Researcher: The target is integrase, possibly a single domain of it: MSRDPSVIDVQAEIAHWQARHAQGNLGAGKFSELSPVVKMACDIYLQAPRSSDQERLRLFRDRLEHHFISSSTQSNYEQLATDCWQRLGTRNR

The starting binder is a nanobody of 121 residues: QWQLVESGGGLVQAGGSLRLSCTASGRGFSIKGDGWYRQTAGNEREWVAFIYAGGSTTYADSVKGRFTISRDNAKNTVYLQMNSLKPEDTAVYYCARMVYDPGTYRLYVYWGQGTPVTVSS

Backbone model:
Amino acid sequence: MSRDPSVIDVQAEIAHWQARHAQGNLGAGKFSELSPVVKMACDIYLQAPRSSDQERLRLFRDRLEHHFISSSTQSNYEQLATDCWQRLGTRNR
Amino acid sequence: QWQLVESGGGLVQAGGSLRLSCTASGRGFSIKGDGWYRQTAGNEREWVAFIYAGGSTTYADSVKGRFTISRDNAKNTVYLQMNSLKPEDTAVYYCARMVYDPGTYRLYVYWGQGTPVTVSS
């Protein structure tokens, strides 16, 4: 049985993914470039907690529409956001 | 802390229109945006529409083209204009305000009490 979340501890989510990045699990680059992605994923999860990952990715892409980034960078950000949502969904079970 | 009160629900025939209102009172930290959600019997609450603090809007695919979310900042009120209503739109509609507390790094949602909408065929 699942419940819609009313609160997300963004600092705890950032800390989790920072540790995964330090272990080499999030690819190349600085975590300072990834932490805004984690924050945006938290916003979208709380906005649409029962939506599919496909619908949340649409919301994610809409929020990126004004930022030019390479397709490989966008793919990496989308994977991180999806992993964030999977973690957030598992913790809210 | 925010309190949200929905109004405007009721009974309407298929093809008709309704306008929901949500008046927010209180104070909070950073308002991220406001949204409308709906819940049918036996199902979980689903997102319908969202308006961000900057004014941009987004919609669930099932309502796009039929529903419009808007905000009047002077009245602290968020609206959902629902046109071309279908029986499948029958639900209790909730408004929500999403805020971020930078002091505790927590993201919160405040919920209204809900307003029932029934669309008869």
């Amino acid at each position: 049985m699942s419940r819609d979340p009313s609160v997300i501890d963004v600092q705890a989510e950032i800390a989790h993914w920072q540790a995964r990045h330090a272990q080499g699990n999030l690819g190349a680059g600085k975590f300072s470039e990834l932490s805004p992605v984690v924050k945006m994923a938290c916003d979208i999860y709380l906005q649409a907690p029962r939506s599919s990952d496909q619908e949340r990715l649409r919301l994610f892409r809409d929020r990126l529409e004004h930022h030019f980034i390479s397709s490989s960078t966008q793919s990496n950000y989308e994977q991180l956001a999806t992993d964030c949502w999977q973690r957030l969904g598992t913790r809210n079970r | 802390q925010w309190q949200l009160v929905e109004s405007g629900g009721g009974l309407v025939q298929a093809g008709g229109s309704l306008r929901l209102s949500c008046t927010a009172s209180g104070r909070g930290f950073s308002i991220k945006g406001d949204g409308w959600y709906r819940q049918t019997a036996g199902n979980e609450r689903e997102w319908v529409a969202f308006i961000y603090a900057g004014g941009s809007t987004t919609y669930a695919d099932s309502v796009k083209g039929r529903f419009t979310i808007s905000r009047d900042n002077a009245k602290n009120t968020v609206y959902l204009q629902m046109n071309s209503l279908k029986p499948e739109d029958t639900a209790v509609y909730y408004c929500a305000r999403m805020v971020y507390d930078p002091g505790t790094y927590r993201l919160y949602v405040y919920w209204g009490q809900g307003t029932p909408v029934t669309v008869s065929s």

How does it sit on the target?

Modeller: Every structure and binding effect described here is computed by a prediction model, not measured in a laboratory. Numbering runs sequentially along each chain, with no antibody scheme.

The binder's CDR3 loop lies along a target strand, with Y105, L107 and V109 making backbone hydrogen bonds to target V10, I8 and S6, respectively. Binder Y37, F50 and Y52 gather around Q47 on a target helix, while binder W47 and T58 rest on target L59. Salt bridges join binder K32 to target D43, and likewise E44 to R50, D61 to R58 and R106 to D9.

Researcher: The first candidate is L107→Y in CDR3. The leucine nestles among target I8, V10, C42 and D43. Would one anticipate weaker binding than for the start?

Modeller: Yes, far weaker binding is anticipated. The variant cannot be placed reliably, so its contacts are unknown. Tyrosine may be too bulky for that space.

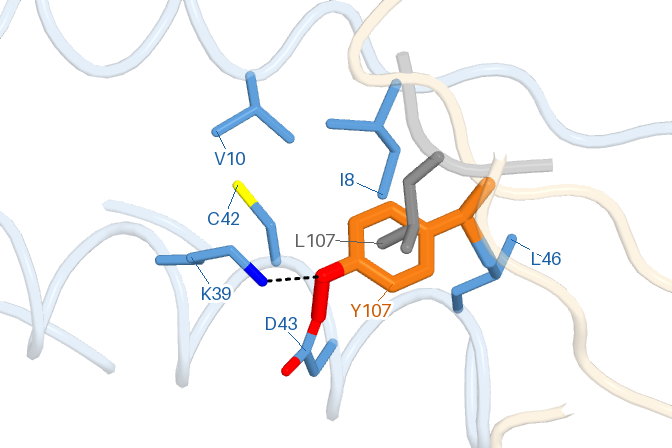
Binder L107→Y beside target I8, V10, K39, C42, D43 and L46, with the old side chain gray, the new one orange and target residues blue. Only one of the repeated predictions is pictured each time, with dashes for its possible hydrogen bonds; some don't hold up in repeat predictions, and the text doesn't count them.

Researcher: In CDR2, Y52 hydrogen-bonds to target Q47 and lies against both Q47 and R63. Does Y52→F improve binding?

Modeller: No, it makes predicted binding much worse, and no dependable arrangement emerges. Phenylalanine lacks only the hydroxyl, which suggests that the hydrogen bond matters.

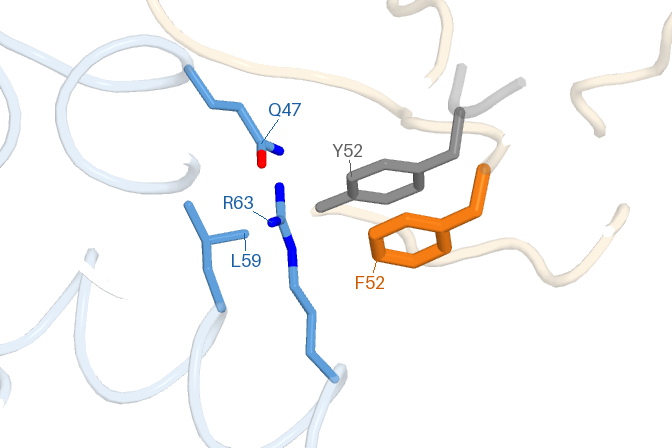
Binder Y52→F with target Q47, L59 and R63.

Researcher: K32 in CDR1 pairs with target D43. What is the net effect of K32→A?

Modeller: A large net loss in predicted binding, with the binder's placement left uncertain. Alanine cannot form the salt bridge, and the acidic target residue probably needs that positive partner.

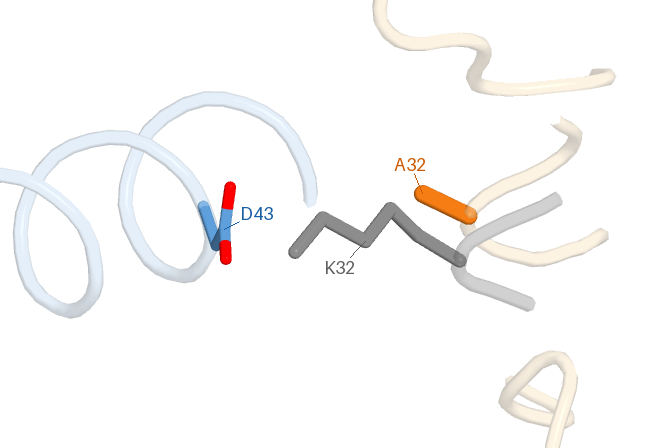
Binder K32→A with target D43.

Researcher: Does Y52→A, at the binder tyrosine touching target Q47 and R63, strengthen the hold?

Modeller: No, modelled binding gets much weaker. There is no trustworthy structure to inspect, but alanine presumably gives up both the hydrogen bond and the ring's packing.

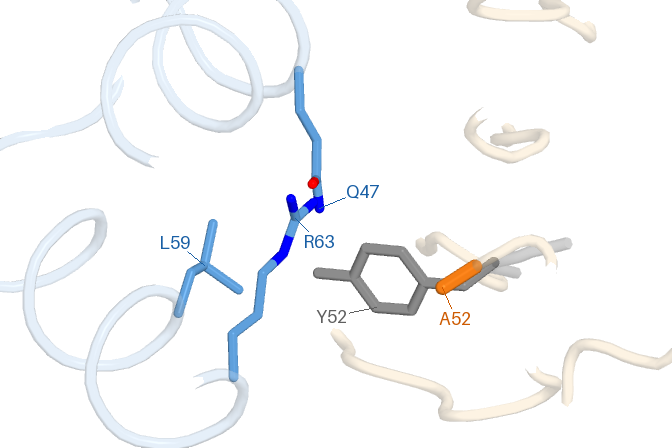
Binder Y52→A with target Q47, L59 and R63.

Researcher: T58 in CDR2 touches target L59. Claim: the T58→Y variant and the start bind about equally. True or false?

Modeller: False; the variant is predicted to bind better and becomes the running best. Y58 keeps target L59 and reaches D62 and R63. Nearby, binder Y52 gains a hydrogen bond to target R63, and binder W47 meets target Q47. The ring likely covers more of the helix and may steady the arginine.

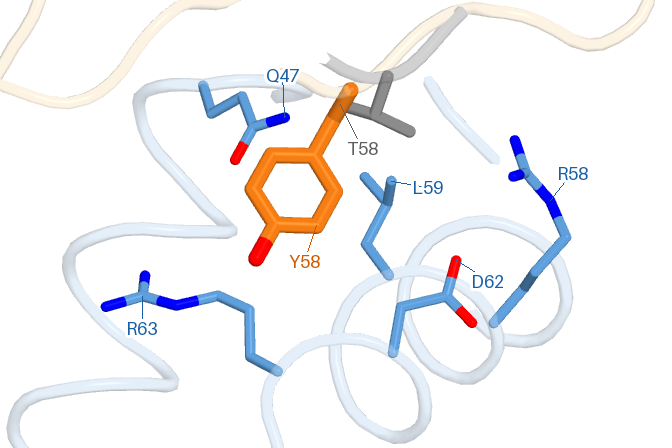
Binder T58→Y with target Q47, R58, L59, D62 and R63.

Researcher: Y58→V replaces that ring over target L59, D62 and R63. Would one anticipate weaker binding than for the running best?

Modeller: Yes, much weaker binding is expected. Valine touches only target L59, and the neighbouring contacts just gained disappear. Binder L107 also trades target L46 for D43. Being shaped like threonine, valine probably lacks the reach.

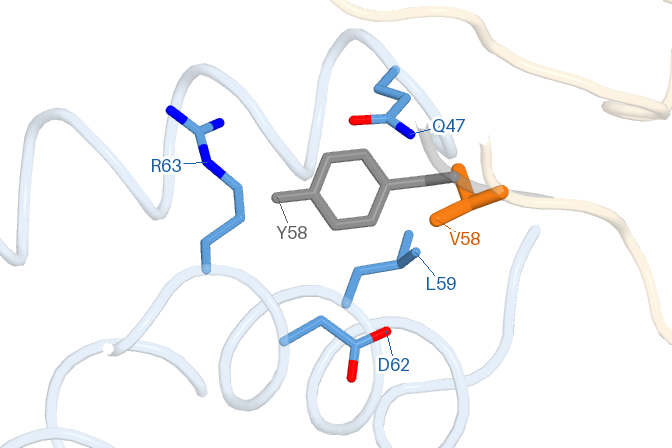
Binder Y58→V with target Q47, L59, D62 and R63.

Researcher: With Y58 in place, binder Y52 hydrogen-bonds to both target Q47 and R63. Does Y52→F improve binding in this setting?

Modeller: No, the prediction is again far worse, with no reliable binding mode. The added ring at binder position 58 apparently cannot make up for the missing hydroxyl.

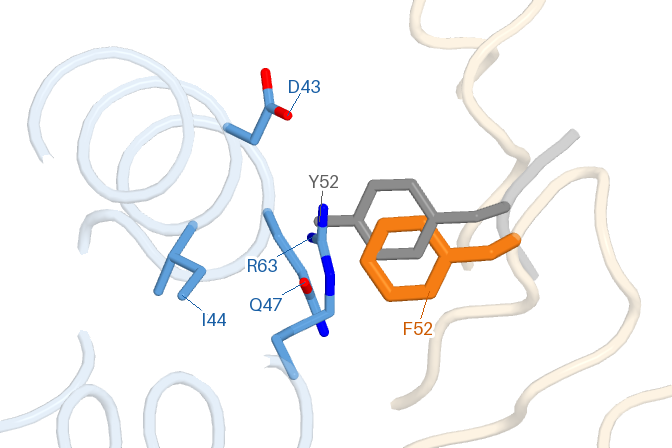
Binder Y52→F with target D43, I44, Q47 and R63.

Researcher: Y105 in CDR3 pairs its backbone with target V10 and leans on Q11. What is the net effect of Y105→F?

Modeller: Essentially none is predicted, so the running best keeps tyrosine. Phenylalanine preserves both interactions, which suggests that neither depends on the hydroxyl.

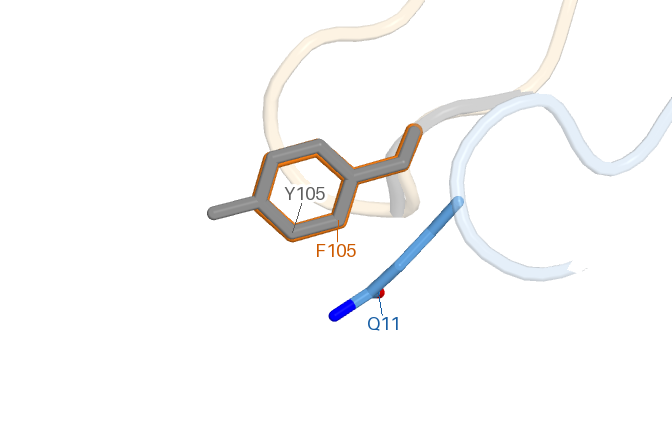
Binder Y105→F with target Q11.

Researcher: Binder L107 now touches target V10, C42 and L46, with its backbone bonded to I8. Does L107→T strengthen the hold?

Modeller: No, computed binding gets weaker. Threonine keeps the backbone bond and target L46 but loses V10 and C42. Binder K32 and V109 add packing against target D43 and S6, respectively, yet the smaller, more polar side chain probably leaves a hydrophobic hollow underfilled.

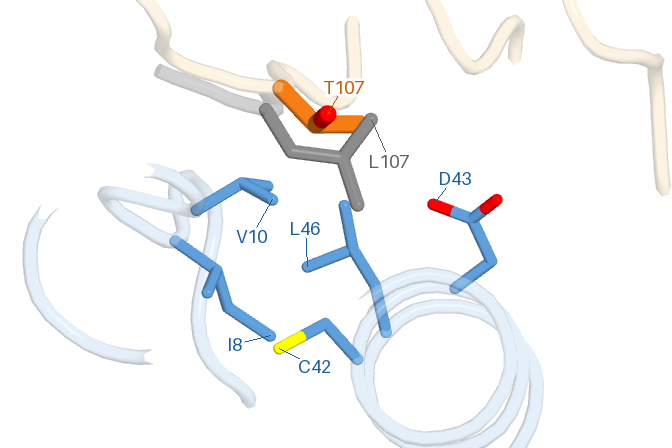
Binder L107→T with target I8, V10, C42, D43 and L46.

Researcher: Y58→M changes the binder residue covering target L59, D62 and R63. True or false: this candidate and the running best bind about equally?

Modeller: False; it is predicted to bind far worse, and its position on the target is unresolved. Methionine has length, but a flexible chain may be a poor substitute for a flat ring.

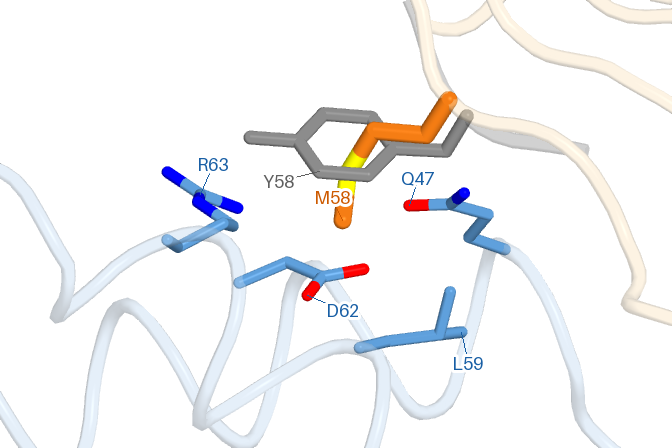
Binder Y58→M with target Q47, L59, D62 and R63.

Researcher: Would one anticipate weaker binding from Y58→W, facing the same target patch?

Modeller: Yes, far weaker binding is anticipated, again without a dependable structure. An aromatic ring alone seems insufficient. Tryptophan may be too broad, or tyrosine's hydroxyl may suit the charged surroundings.

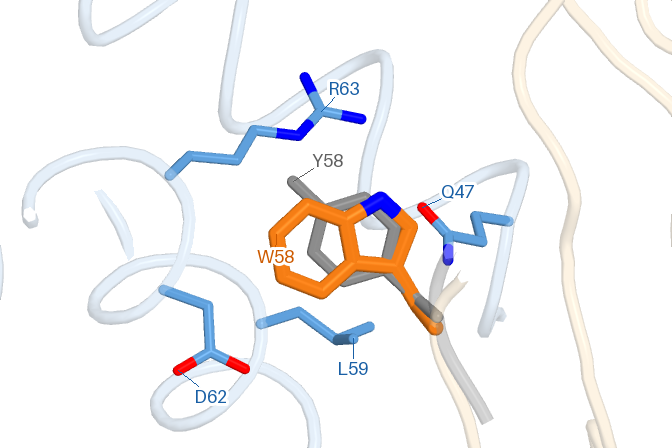
Binder Y58→W with target Q47, L59, D62 and R63.

Researcher: Y100 in CDR3 rests against target V10. Does Y100→F improve binding?

Modeller: Yes, predicted binding improves, and F100 joins Y58 in the running best. The ring still meets target V10. Binder Y105 gains packing against target V10, a backbone hydrogen bond with Q11 and a hydrogen bond to K39. A wholly nonpolar ring may suit the valine better and let the loop settle closer.

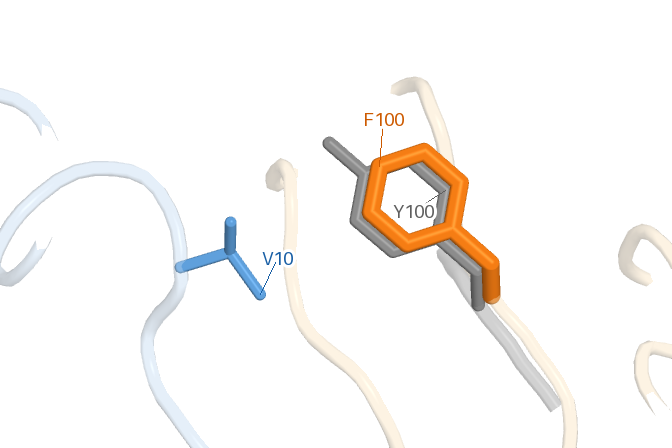
Binder Y100→F with target V10.

Researcher: What is the net effect of Y52→I, replacing the binder ring that contacts and hydrogen-bonds to target Q47 and R63?

Modeller: A net loss in modelled binding. Isoleucine only grazes target R63, and binder D61 now sits near the similarly negative target E55. Losing the polar tip and most of the packing is the likely cause.

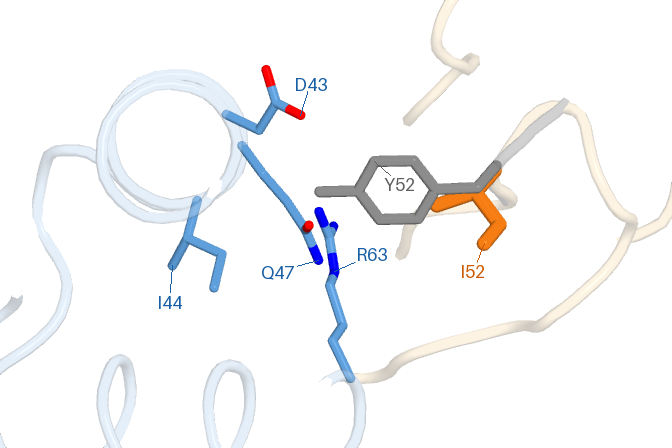
Binder Y52→I with target D43, I44, Q47 and R63.

Researcher: In the running best, L107 touches target V10 and C42 and keeps its backbone bond to I8. Does L107→K strengthen the hold?

Modeller: No, binding is expected to weaken greatly, and the binder finds no convincing placement. Burying a charge in this largely nonpolar spot is probably costly, even with target D43 nearby.

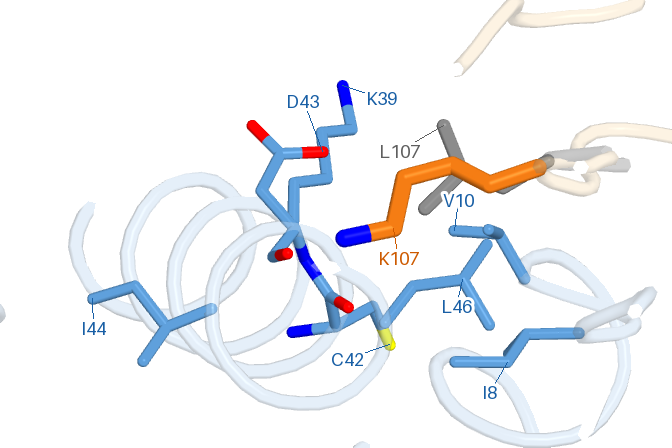
Binder L107→K, laid onto the earlier design's pose, with target I8, V10, K39, C42, D43, I44 and L46.

Researcher: Y52→S puts serine at the binder position bonded to target Q47 and R63. Claim: binding stays about equal. True or false?

Modeller: False; predicted binding is far worse. Serine makes no consistent target contact. Binder Y58 loses target R63, and binder Y105 loses its hydrogen bond to target K39. Binder F100 now touches that lysine, but like charges also approach: binder K32 and target K39, binder D61 and target E55. A hydroxyl seems useful here only with tyrosine's reach.

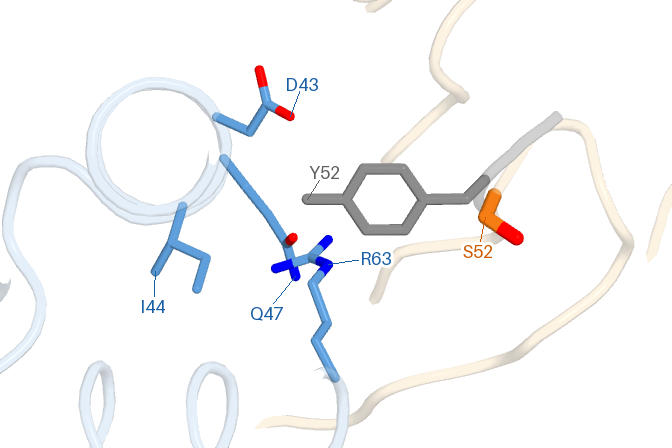
Binder Y52→S with target D43, I44, Q47 and R63.

Researcher: With Y58 and F100 present, would one anticipate weaker binding from L107→Y, at the leucine touching target V10 and C42?

Modeller: Yes, a large loss is anticipated, as before. The complex is too uncertain to read contacts from, but the site presumably still lacks room for the ring.

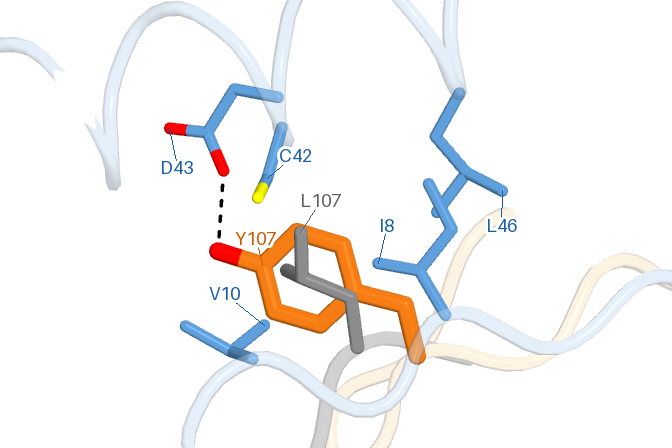
Binder L107→Y with target I8, V10, C42, D43 and L46.

Researcher: The next CDR3 residue, Y108, lies against target V7. Does Y108→D improve binding?

Modeller: No, it makes computed binding much worse and yields no reliable arrangement. Aspartate offers valine little nonpolar surface and is generally poor in strands, so it may also unsettle the backbone pairing.

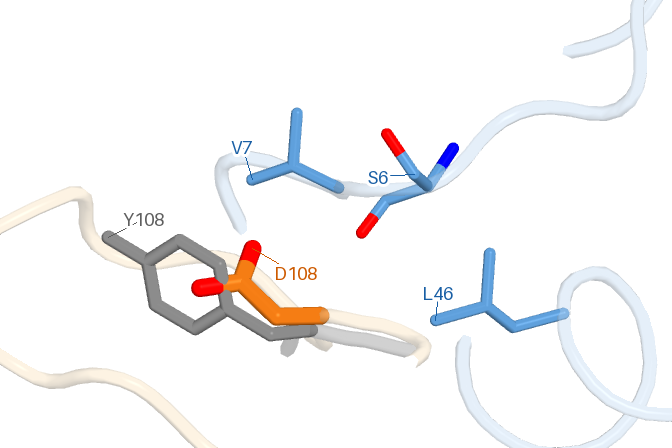
Binder Y108→D, laid onto the earlier design's pose, with target S6, V7 and L46.

Researcher: Binder V109 bonds through its backbone to target S6 and touches L46. What is the net effect of V109→L?

Modeller: A net gain in predicted binding, so the mutation is carried forward. Leucine keeps both interactions. Binder M98 now meets target Q47, binder Y108 meets target P5, and binder W111 hydrogen-bonds to target S6, although the salt bridge from binder R106 to target D9 is lost. The longer side chain may seat this end of CDR3 better, but its own contacts do not explain the gain.

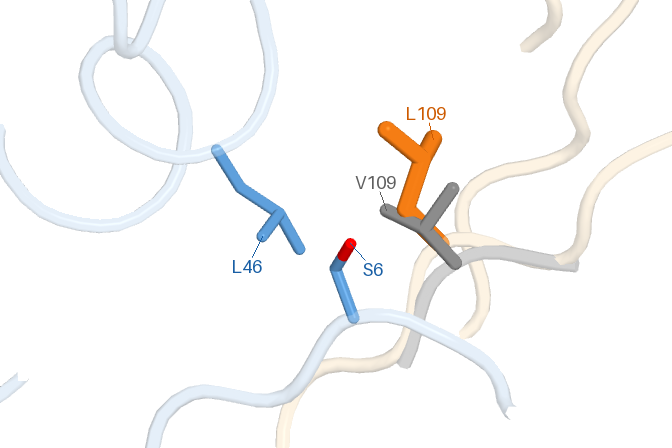
Binder V109→L with target S6 and L46.

Researcher: Which design is best overall?

Modeller: The T58→Y/Y100→F/V109→L variant, which is predicted to bind far better than the start and has a confidently modelled interface. Its sequence is: QWQLVESGGGLVQAGGSLRLSCTASGRGFSIKGDGWYRQTAGNEREWVAFIYAGGSTYYADSVKGRFTISRDNAKNTVYLQMNSLKPEDTAVYYCARMVFDPGTYRLYLYWGQGTPVTVSS

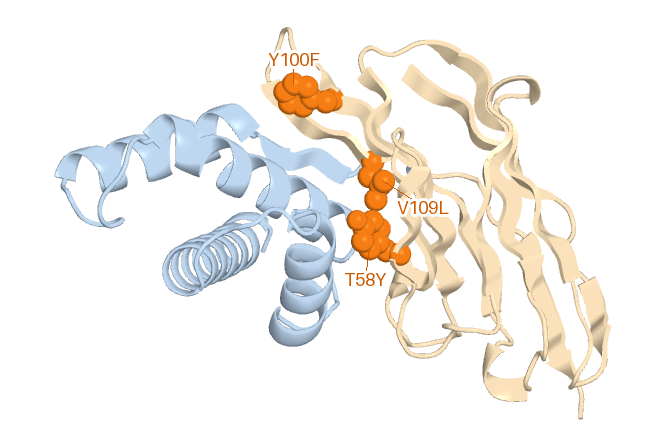
The whole final complex, with the target pale blue, the binder pale orange and the side chains from T58→Y/Y100→F/V109→L as orange spheres.

Researcher: What does this target want from a binder?

Modeller: The predictions favor a CDR3 that pairs its backbone with target S6, I8, V10 and Q11 and covers the adjacent nonpolar surface. That means binder phenylalanine at 100, leucine at 107 and 109, and tyrosine rather than aspartate at 108. Either tyrosine or phenylalanine serves at 105, though that comparison comes before the tyrosine's hydrogen bond to target K39 appears.

Over the helices, they favor binder tyrosine at 52 to hydrogen-bond with target Q47 and R63, another at 58 to span target L59, D62 and R63, and lysine at 32 opposite target D43. Binder Y37, E44, W47, F50 and D61 also contact the target, but no candidate tests them.

They argue against removing the binder's lysine at 32, dropping the hydroxyl or ring at 52, and using a shorter, more flexible or broader residue at 58. At 107, they favor a medium-sized aliphatic side chain over a small polar, charged or bulky aromatic one.